User: How can an antibody grip a surface where hydrophobic and charged side chains mingle on β-strands, next to a largely polar tail? The target is a single-stranded DNA-binding protein from Crocinitomicaceae, possibly just one domain.

Target sequence: MNTVHNSVNLIGRTGINPVIRTFTNGVKLAKFSLATNETIFDPNGKTIKTQWHNLVAWGKKAELIEKYVKKGQMIAVEGKLINKVLTDLNGKKSKLTQIQVDEILLINQQLKHA

Starting antibody Fv: VH: DVQLQESGPSLVKPSQTLSLTCSVTGDSVAYKLWSWIRKFPGNRLEYMGYVVLRRIVIYNPSLKSRISITRDTSKNQYYLDLNSVTTEDTATYYCANENYDYWGQGTLVTVSA VL: DIVLTQSPATLSVTPGNSVSLSCRASQSVGNYLHWYQQKSHESPRLLIKFATTRASGIPSRFSGSGSGTDFTLSINSVETEDFGMYFCQQNYDPSWTFGGGTKLEIK

Predicted starting complex, target first:
């Protein structure tokens, strides 16, 4: 862990197809969700708890996500937490936690194109 | 092309740590996915664990208290350490890449007194 | 962990005949089920990926079918080089598992 102050590691499956935005300078942004599962054991048995994470990727990683990542794709991600403050039309503030992707690997990629 | 080769001792005494090295050429161990698998007498295969990207490590839960998989990017090698071995850890040990297109030759490790 | 149960444990066949090997998963793995062959004195070799797709260089006599929990590897007209061990493997879950294997041997 070279960046222990802000480091996130995930393996999971994408929920929906990524949403891609291309800015006027040509830079791409990919937004997508990632589900991670945890098995929880308690006195009454086992349950599966799913956590959903908001991910963002920029530039070349966004291009890779646009080209190859579909709903249900298993991916490994290394990144960092980014907290954004959103202000609505009434001036009210809310927080959005996102994970900015630093590294991504598509695990078990299937050919989906042609 | 990618080549993987296991190296290490062929005989380990019970209670010791089994340490193996996988030497990789043709690709970098710093990225992607690199795994250790073993084949027991009787031909059963078991995933032991794998390293993914820079920091992610996944271990077989049955081994989690005894196993460590690490990398040395300057030597382009990754390693298996299995603590507190018993005769039940006697197996042929393989390293393999993410696509399972490239496997090492395997190295037989016998655990006996 | 997802348990993969292969049957039969041993299958004896005369070359030229066809066989089917079964793999059953303890829960659905979708199509994230792969088949490997391991001949004597060799490392495992990927035969079928994603339940049905032959890996590069694999002869067409090998085929895979199934999804979810029930999977089959079929070998049409078995050749003498086909004898050995066959394993299914799932990587649907990050805790990857192999089946117990089927030994294909000459009758």
């Amino acid at each position: 862990m070279n960046t222990v102050h802000n480091s996130v590691n995930l393996i999971g499956r994408t929920g929906i197809n990524p949403v891609i935005r291309t800015f006027t300078n040509g830079v791409k942004l990919a937004k997508f969700s990632l589900a991670t599962n945890e098995t929880i054991f308690d006195p009454n048995g086992k349950t599966i708890k799913t956590q959903w994470h908001n991910l963002v990727a920029w530039g070349k990683k966004a291009e890779l996500i646009e080209k190859y990542v579909k709903k249900g794709q298993m991916i490994a991600v290394e990144g960092k937490l980014i907290n954004k403050v959103l202000t609505d039309l009434n001036g009210k503030k809310s927080k959005l936690t996102q994970i900015q992707v630093d590294e991504i690997l598509l695990i078990n990629q299937q050919l989906k194109h042609a | 092309d990618v080549q993987l080769q296991e190296s290490g001792p062929s005989l380990v005494k019970p209670s010791q740590t089994l340490s193996l090295t996988c030497s990789v050429t043709g690709d970098s161990v710093a990225y992607k996915l690199w795994s250790w698998i073993r084949k027991f007498p009787g031909n059963r295969l078991e995933y032991m664990g794998y390293v993914v990207l820079r920091r992610i490590v996944i271990y077989n839960p049955s081994l989690k208290s005894r196993i460590s998989i690490t990398r040395d990017t300057s030597k382009n090698q990754y390693y298996l350490d299995l603590n507190s071995v018993t005769t039940e850890d006697t197996a042929t040990y393989y390293c393999a890449n993410e696509n399972y297109d490239y496997w090492g030759q395997g190295t037989l490790v016998t655990v006996s007194a | 962990d997802i348990v993969l149960t292969q049957s039969p444990a041993t299958l004896s066949v005369t070359p030229g005949n066809s066989v089917s090997l079964s793999c059953r998963a303890s829960q659905s793995v979708g199509n994230y089920l792969h088949w490997y062959q391991q001949k004597s004195h060799e490392s495992p070799r990927l035969l079928i990926k994603f339940a049905t797709t032959r890996a590069s260089g694999i002869p067409s006599r090998f085929s895979g079918s199934g999804s979810g929990t029930d999977f089959t590897l079929s070998i049409n007209s078995v050749e003498t080089e086909d004898f050995g061990m066959y394993f299914c493997q799932q990587n649907y879950d990050p805790s990857w598992t192999f089946g117990g294997g089927t030994k294909l041997e000459i009758k």

Model: It has to cover the greasy patches while giving buried polar groups partners to replace water. All structures and binding effects here are computational predictions, with no experimental measurements behind them.

H: and L: mark the heavy and light chains, numbered sequentially, and target residues have no prefix. Initially, CDR-H2 lies across the strands while the light chain meets I11, R13 and N108 to Q110. Each step is compared with the baseline, the best design so far.

User: What does H:L53F+H:I56R+L:F50W do?

Model: Predicted binding is much weaker, so the baseline stays. Originally, H:L53 nestles among A76, V77, E78 and E103 to L105, H:I56 covers N9, I11 and E78, and L:F50 rests against N108 to Q110. The mutant cannot be placed reliably. All three side chains grow, which suggests crowding, but no single mutation can be blamed.

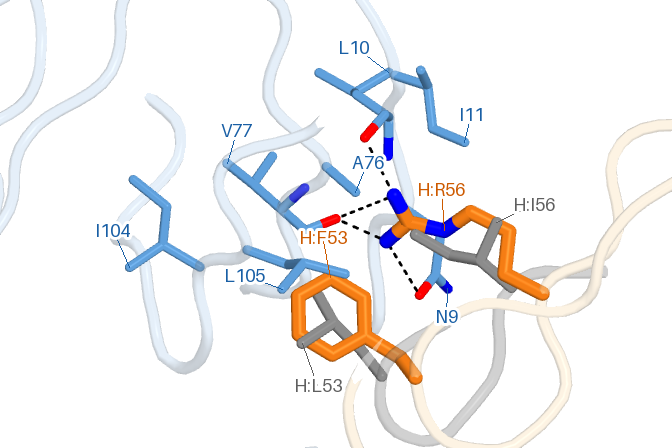
H:L53F and H:I56R near target I11, A76 and L105, with old side chains gray, new ones orange and target residues blue. Throughout, dashed lines are the polar contacts of just the one model drawn; the description keeps to bonds found in a majority of the models.

User: And H:I56V?

Model: It is predicted to impair binding and is dropped. Valine still reaches N9 and I11 but loses the packing and backbone hydrogen bond with E78, while H:R55 loses its bond to N9. Isoleucine's extra carbon probably helps seat CDR-H2.

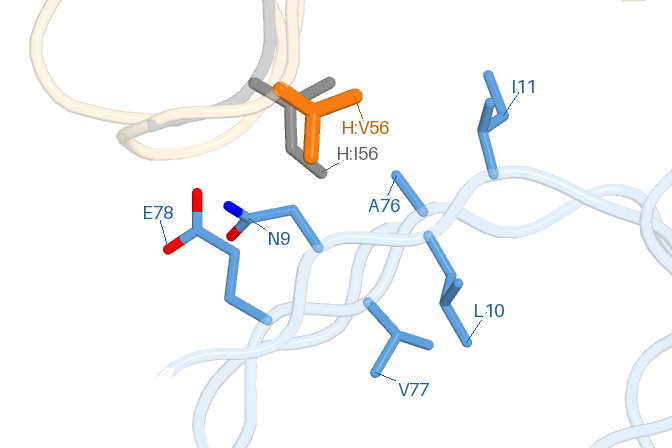
H:I56V with target N9, I11 and E78.

User: What about H:N99Q, in CDR-H3?

Model: Predicted binding is stronger, and this becomes the baseline. Asparagine makes no lasting contact, whereas glutamine hydrogen-bonds to the L106 backbone and lies against N108. One more methylene apparently brings the amide within reach.

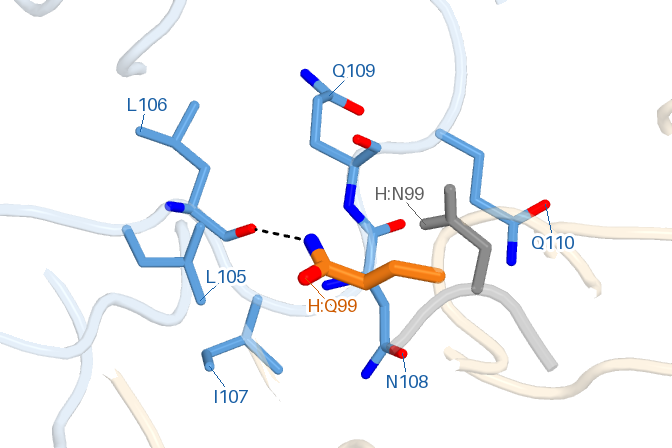
H:N99Q with target L106 and N108.

User: How does H:R54H fare?

Model: Predicted binding is essentially unchanged, so arginine stays. Histidine keeps the backbone hydrogen bond to E78 and gives up the salt bridge with E103. It adds another bond to E78, and H:Y31 gains one to the I104 backbone, which may compensate.

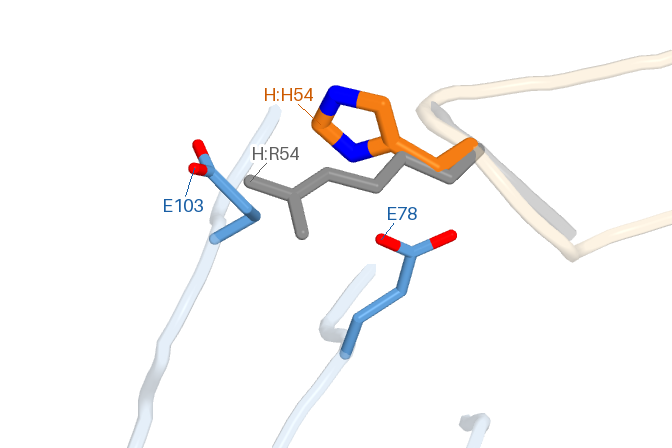
H:R54H with target E78 and E103.

User: What happens with H:Q99P?

Model: This is predicted to impair binding, and glutamine remains. Proline, which has no hydrogen-bond donor, loses the link to L106 and only grazes N108. A new contact between H:L33 and I107 seems insufficient to repay that.

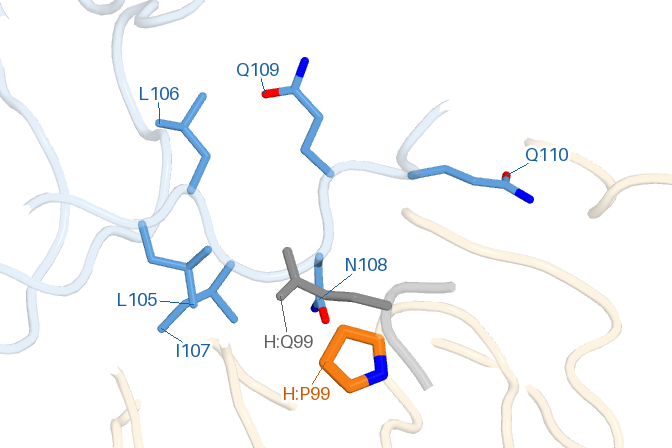
H:Q99P with target L106 and N108.

User: And H:E98I, next door?

Model: It is predicted to improve binding and joins the baseline. Glutamate only brushes Q110, while isoleucine hydrogen-bonds to it through the backbone. H:Q99 gains a main-chain bond with K112, and H:D101 forms a salt bridge with that lysine. The benefit looks indirect, perhaps from CDR-H3 settling differently against the tail.

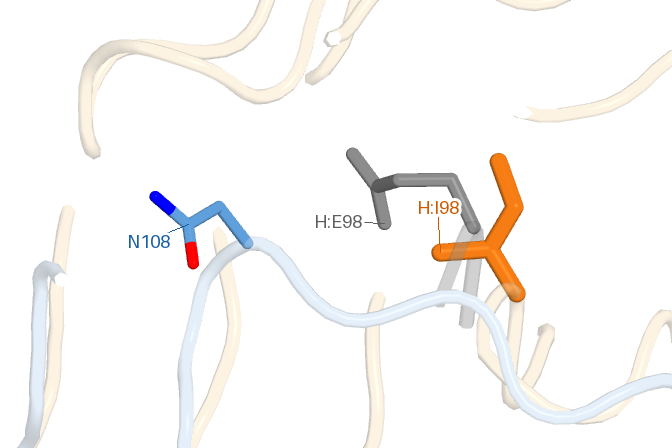
H:E98I with target N108.

User: What does H:L53V do?

Model: Predicted binding is weaker, so leucine stays. Of leucine's broad contact patch, the shorter valine retains only L105. H:R54 and H:R55 also lose their backbone bonds to E78, and H:I56 no longer rests on it. Leucine seems to position the whole loop.

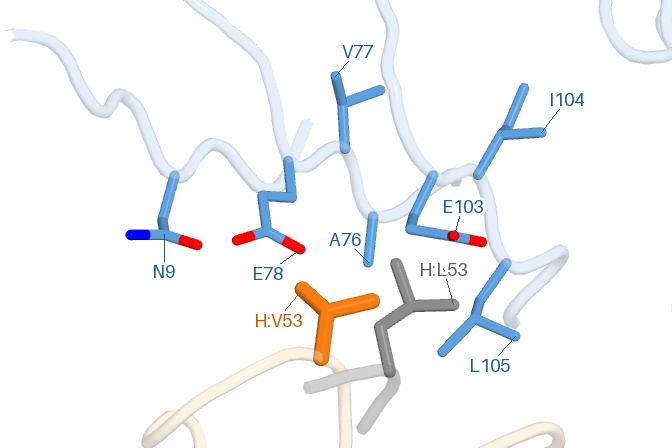
H:L53V with target A76, E78 and L105.

User: How about L:F50H, in CDR-L2?

Model: Predicted binding holds about level, and the mutation is not kept. Either ring lies against Q109 and Q110. Histidine adds a hydrogen bond to the Q110 backbone and H:Q99 reaches L111, but L:A55 leaves K112 and L:N91 loses its bond to Q109. These shifts may cancel.

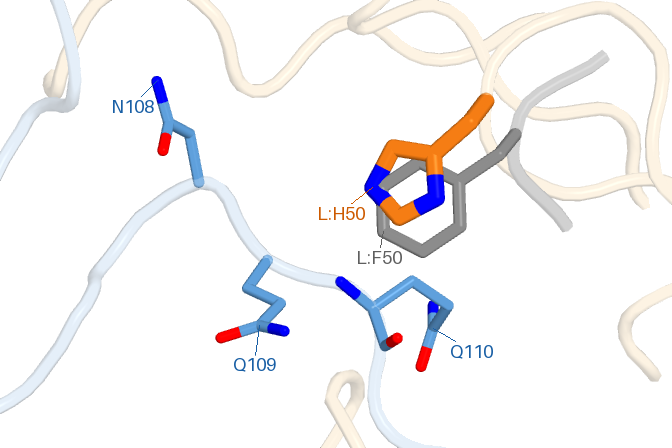
L:F50H with target Q109 and Q110.

User: And H:V52P, in CDR-H2?

Model: There is little predicted change, so valine remains. Proline gives up valine's contact with L105, and H:L53 loses A76, V77 and I104. However, H:I56 takes over A76 and V77, and L:Y32 bonds to Q73, so the packing appears to be redistributed.

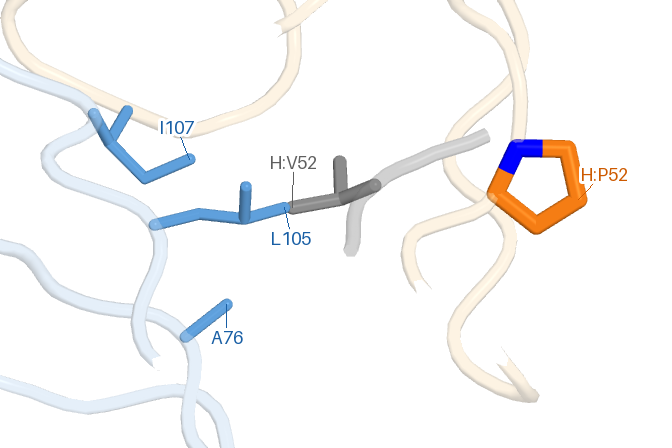
H:V52P with target A76 and L105.

User: What comes of H:Y31L+L:A55V+L:S56Y?

Model: Together they are predicted to improve binding, and all three enter the baseline. In CDR-H1, H:L31 touches E103, where tyrosine had no stable partner. In CDR-L2, L:V55 meets K112 as alanine did, and L:Y56 keeps serine's main-chain bond with H113 but not its packing. Hydrogen bonds from L:Y36 to Q110 and L:N91 to Q109 disappear. These contacts do not clearly explain the gain, and no one mutation can take the credit.

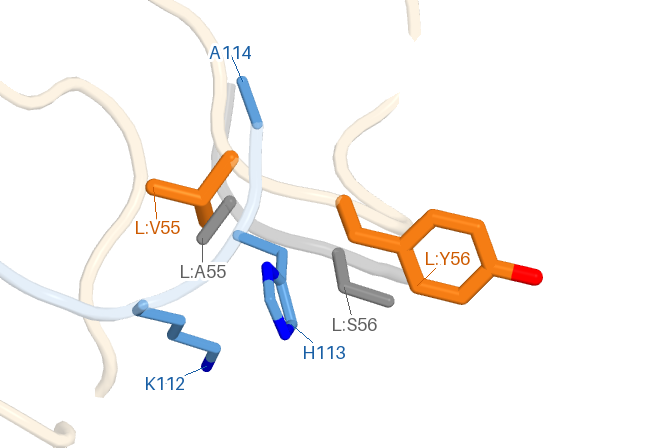
L:A55V and L:S56Y with target K112 and H113.

User: What about the framework mutation L:K49D?

Model: It is predicted to impair binding and is discarded. Lysine hydrogen-bonds to the backbone of Q110 and K112, while aspartate merely touches Q110. A short carboxylate cannot donate to backbone carbonyls, a likely cause. The tail also loses links from L:L46 to K112 and L:Y56 to H113.

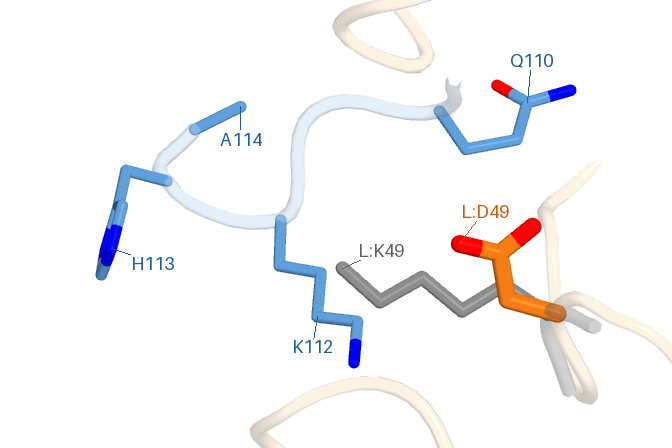
L:K49D with target Q110, K112 and H113.

User: And L:Y92E, in CDR-L3?

Model: Predicted binding is about the same, so tyrosine stays. The backbone bond to R13 persists, and a salt bridge replaces the ring's contact with that arginine. The charge pair may only just repay the lost packing and the cost of shedding water.

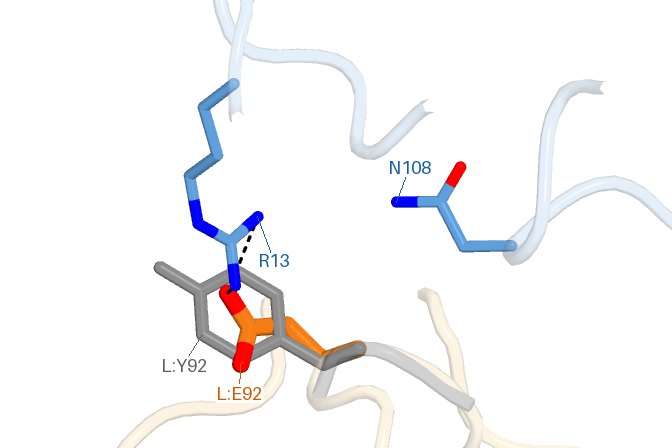
L:Y92E with target R13.

User: What does L:D93G do?

Model: It leaves predicted binding much as it was and is not adopted. Aspartate only skims R13, and glycine skims R13 and M74, so this side chain probably contributes little. Elsewhere, H:L33 shifts from L105 to I107, H:V52 gains A76 and H:R55 loses its bond to N9.

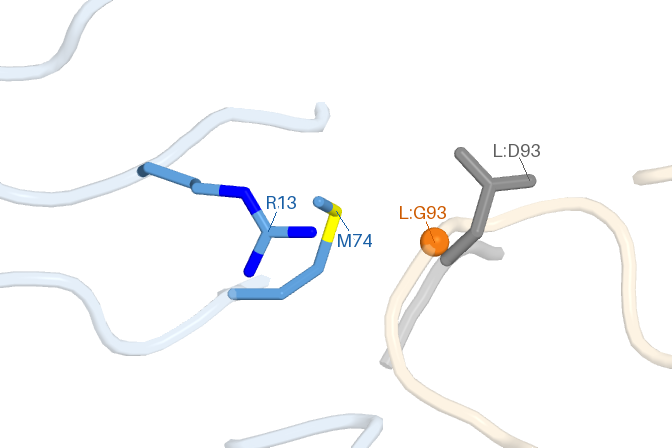
L:D93G with target R13 and M74.

User: How does H:L53Y+H:R54N+L:W96M fare?

Model: Predicted binding is weaker, and the baseline stands. H:Y53 bonds to the backbone of I104 and L105 but loses leucine's contacts with V77 and E78. H:N54 abandons both E78 and the E103 salt bridge, and H:R55 loses bonds to N9 and E78. In CDR-L3, L:M96 hardly reaches I107, which tryptophan covered. This step alone cannot apportion the damage.

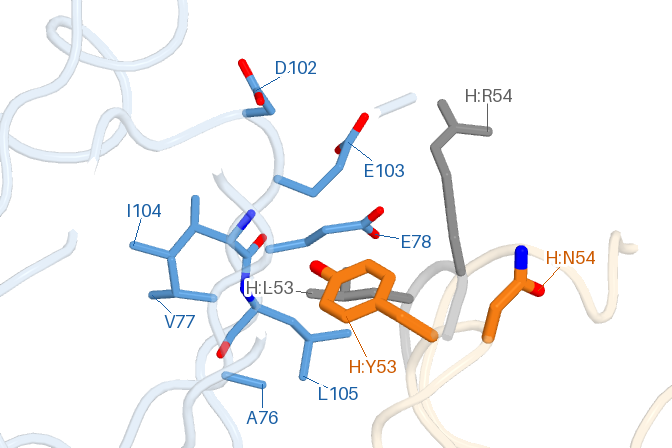
H:L53Y and H:R54N with target E78, E103 and L105.

User: And H:L53Y by itself?

Model: It is predicted to impair binding sharply and is rejected. Tyrosine touches E78, E103 and L105 but not A76, V77 or I104. The H:R54 salt bridge, the H:R55 bond to N9 and the H:L31 contact with E103 all go. Since valine also falls short, the site seems to need leucine's size and shape. The previous step's other mutations apparently soften the loss, though the contacts do not show how.

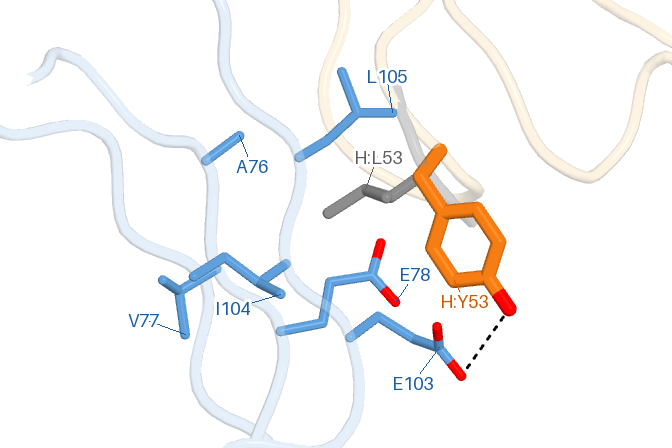
H:L53Y with target A76, V77, E103 and L105.

User: What about H:L33A, in CDR-H1?

Model: Predicted binding scarcely moves, so leucine is retained. Alanine keeps only a faint contact with L105, and H:Q99 loses bonds to I107 and K112. Meanwhile L:N91 gains hydrogen bonds along I107 to Q109, so the tail may simply be trading partners.

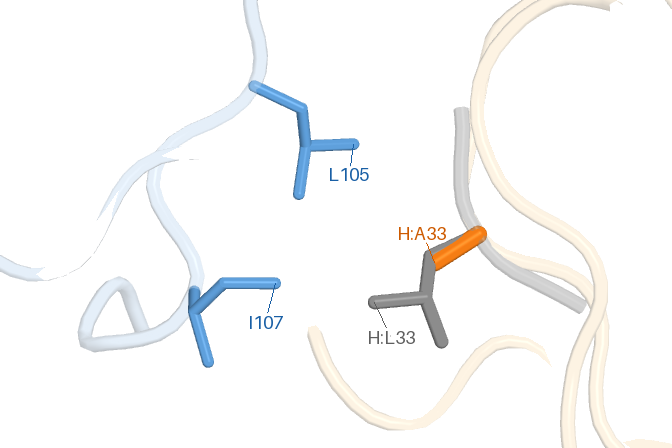
H:L33A with target L105 and I107.

User: And H:Q99N?

Model: Predicted binding is weaker, and glutamine stays. In this baseline it hydrogen-bonds to the backbone of L106, I107 and Q109, and pairs main chain to main chain with L111 and K112. Asparagine keeps only Q109 and L111, again suggesting that the amide's reach matters.

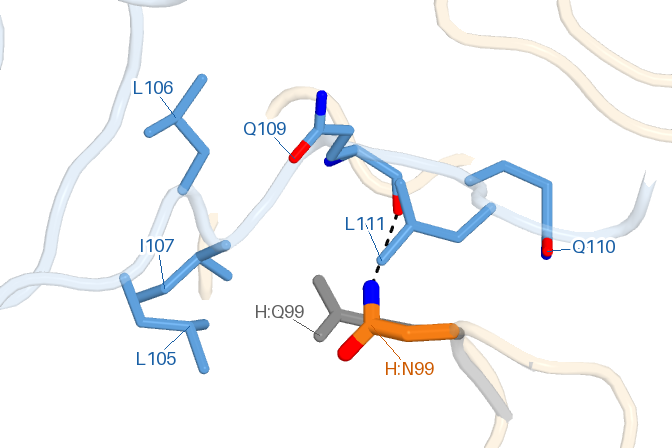
H:Q99N with target L106, I107, Q109 and L111.

User: Which design is best overall?

Model: It carries H:Y31L+H:E98I+H:N99Q+L:A55V+L:S56Y. Its predicted binding is much stronger than the starting design's, and its interface is modelled with confidence.

Final sequences: VH: DVQLQESGPSLVKPSQTLSLTCSVTGDSVALKLWSWIRKFPGNRLEYMGYVVLRRIVIYNPSLKSRISITRDTSKNQYYLDLNSVTTEDTATYYCANIQYDYWGQGTLVTVSA VL: DIVLTQSPATLSVTPGNSVSLSCRASQSVGNYLHWYQQKSHESPRLLIKFATTRVYGIPSRFSGSGSGTDFTLSINSVETEDFGMYFCQQNYDPSWTFGGGTKLEIK

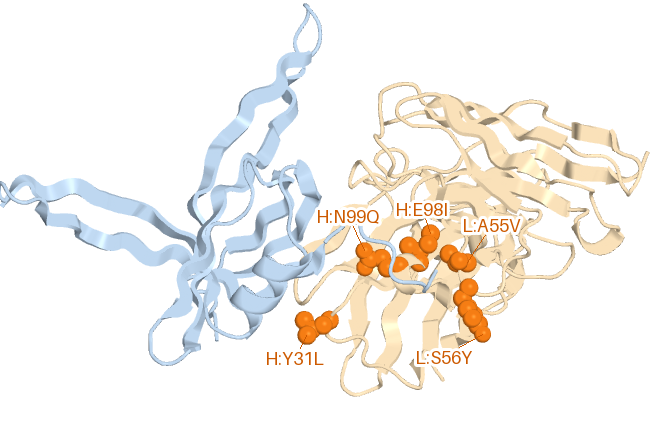
The final complex, with the target pale blue, the binder pale orange and side chains that differ from the start as orange spheres.

User: So what does this target want from a binder?

Model: On the strands, the predictions favor closely fitted aliphatic side chains: H:L53 between A76 and L105, and H:I56 over N9, I11 and E78. These appear to position CDR-H2 for backbone hydrogen bonds to E78.

Along the tail, they favor long donors that reach the target's backbone, namely H:Q99 and L:K49. They also favor isoleucine over glutamate at H:98, which comes with a salt bridge between H:D101 and K112. H:L31, L:V55 and L:Y56 are supported only as a group.

There is latitude at H:33, H:52, H:54, L:50, L:92 and L:93, where the single mutations tried are about neutral, even when they add a hydrogen bond or salt bridge. The predictions argue against valine or an aromatic ring at H:53, shortening H:56, asparagine or proline at H:99, and aspartate at L:49.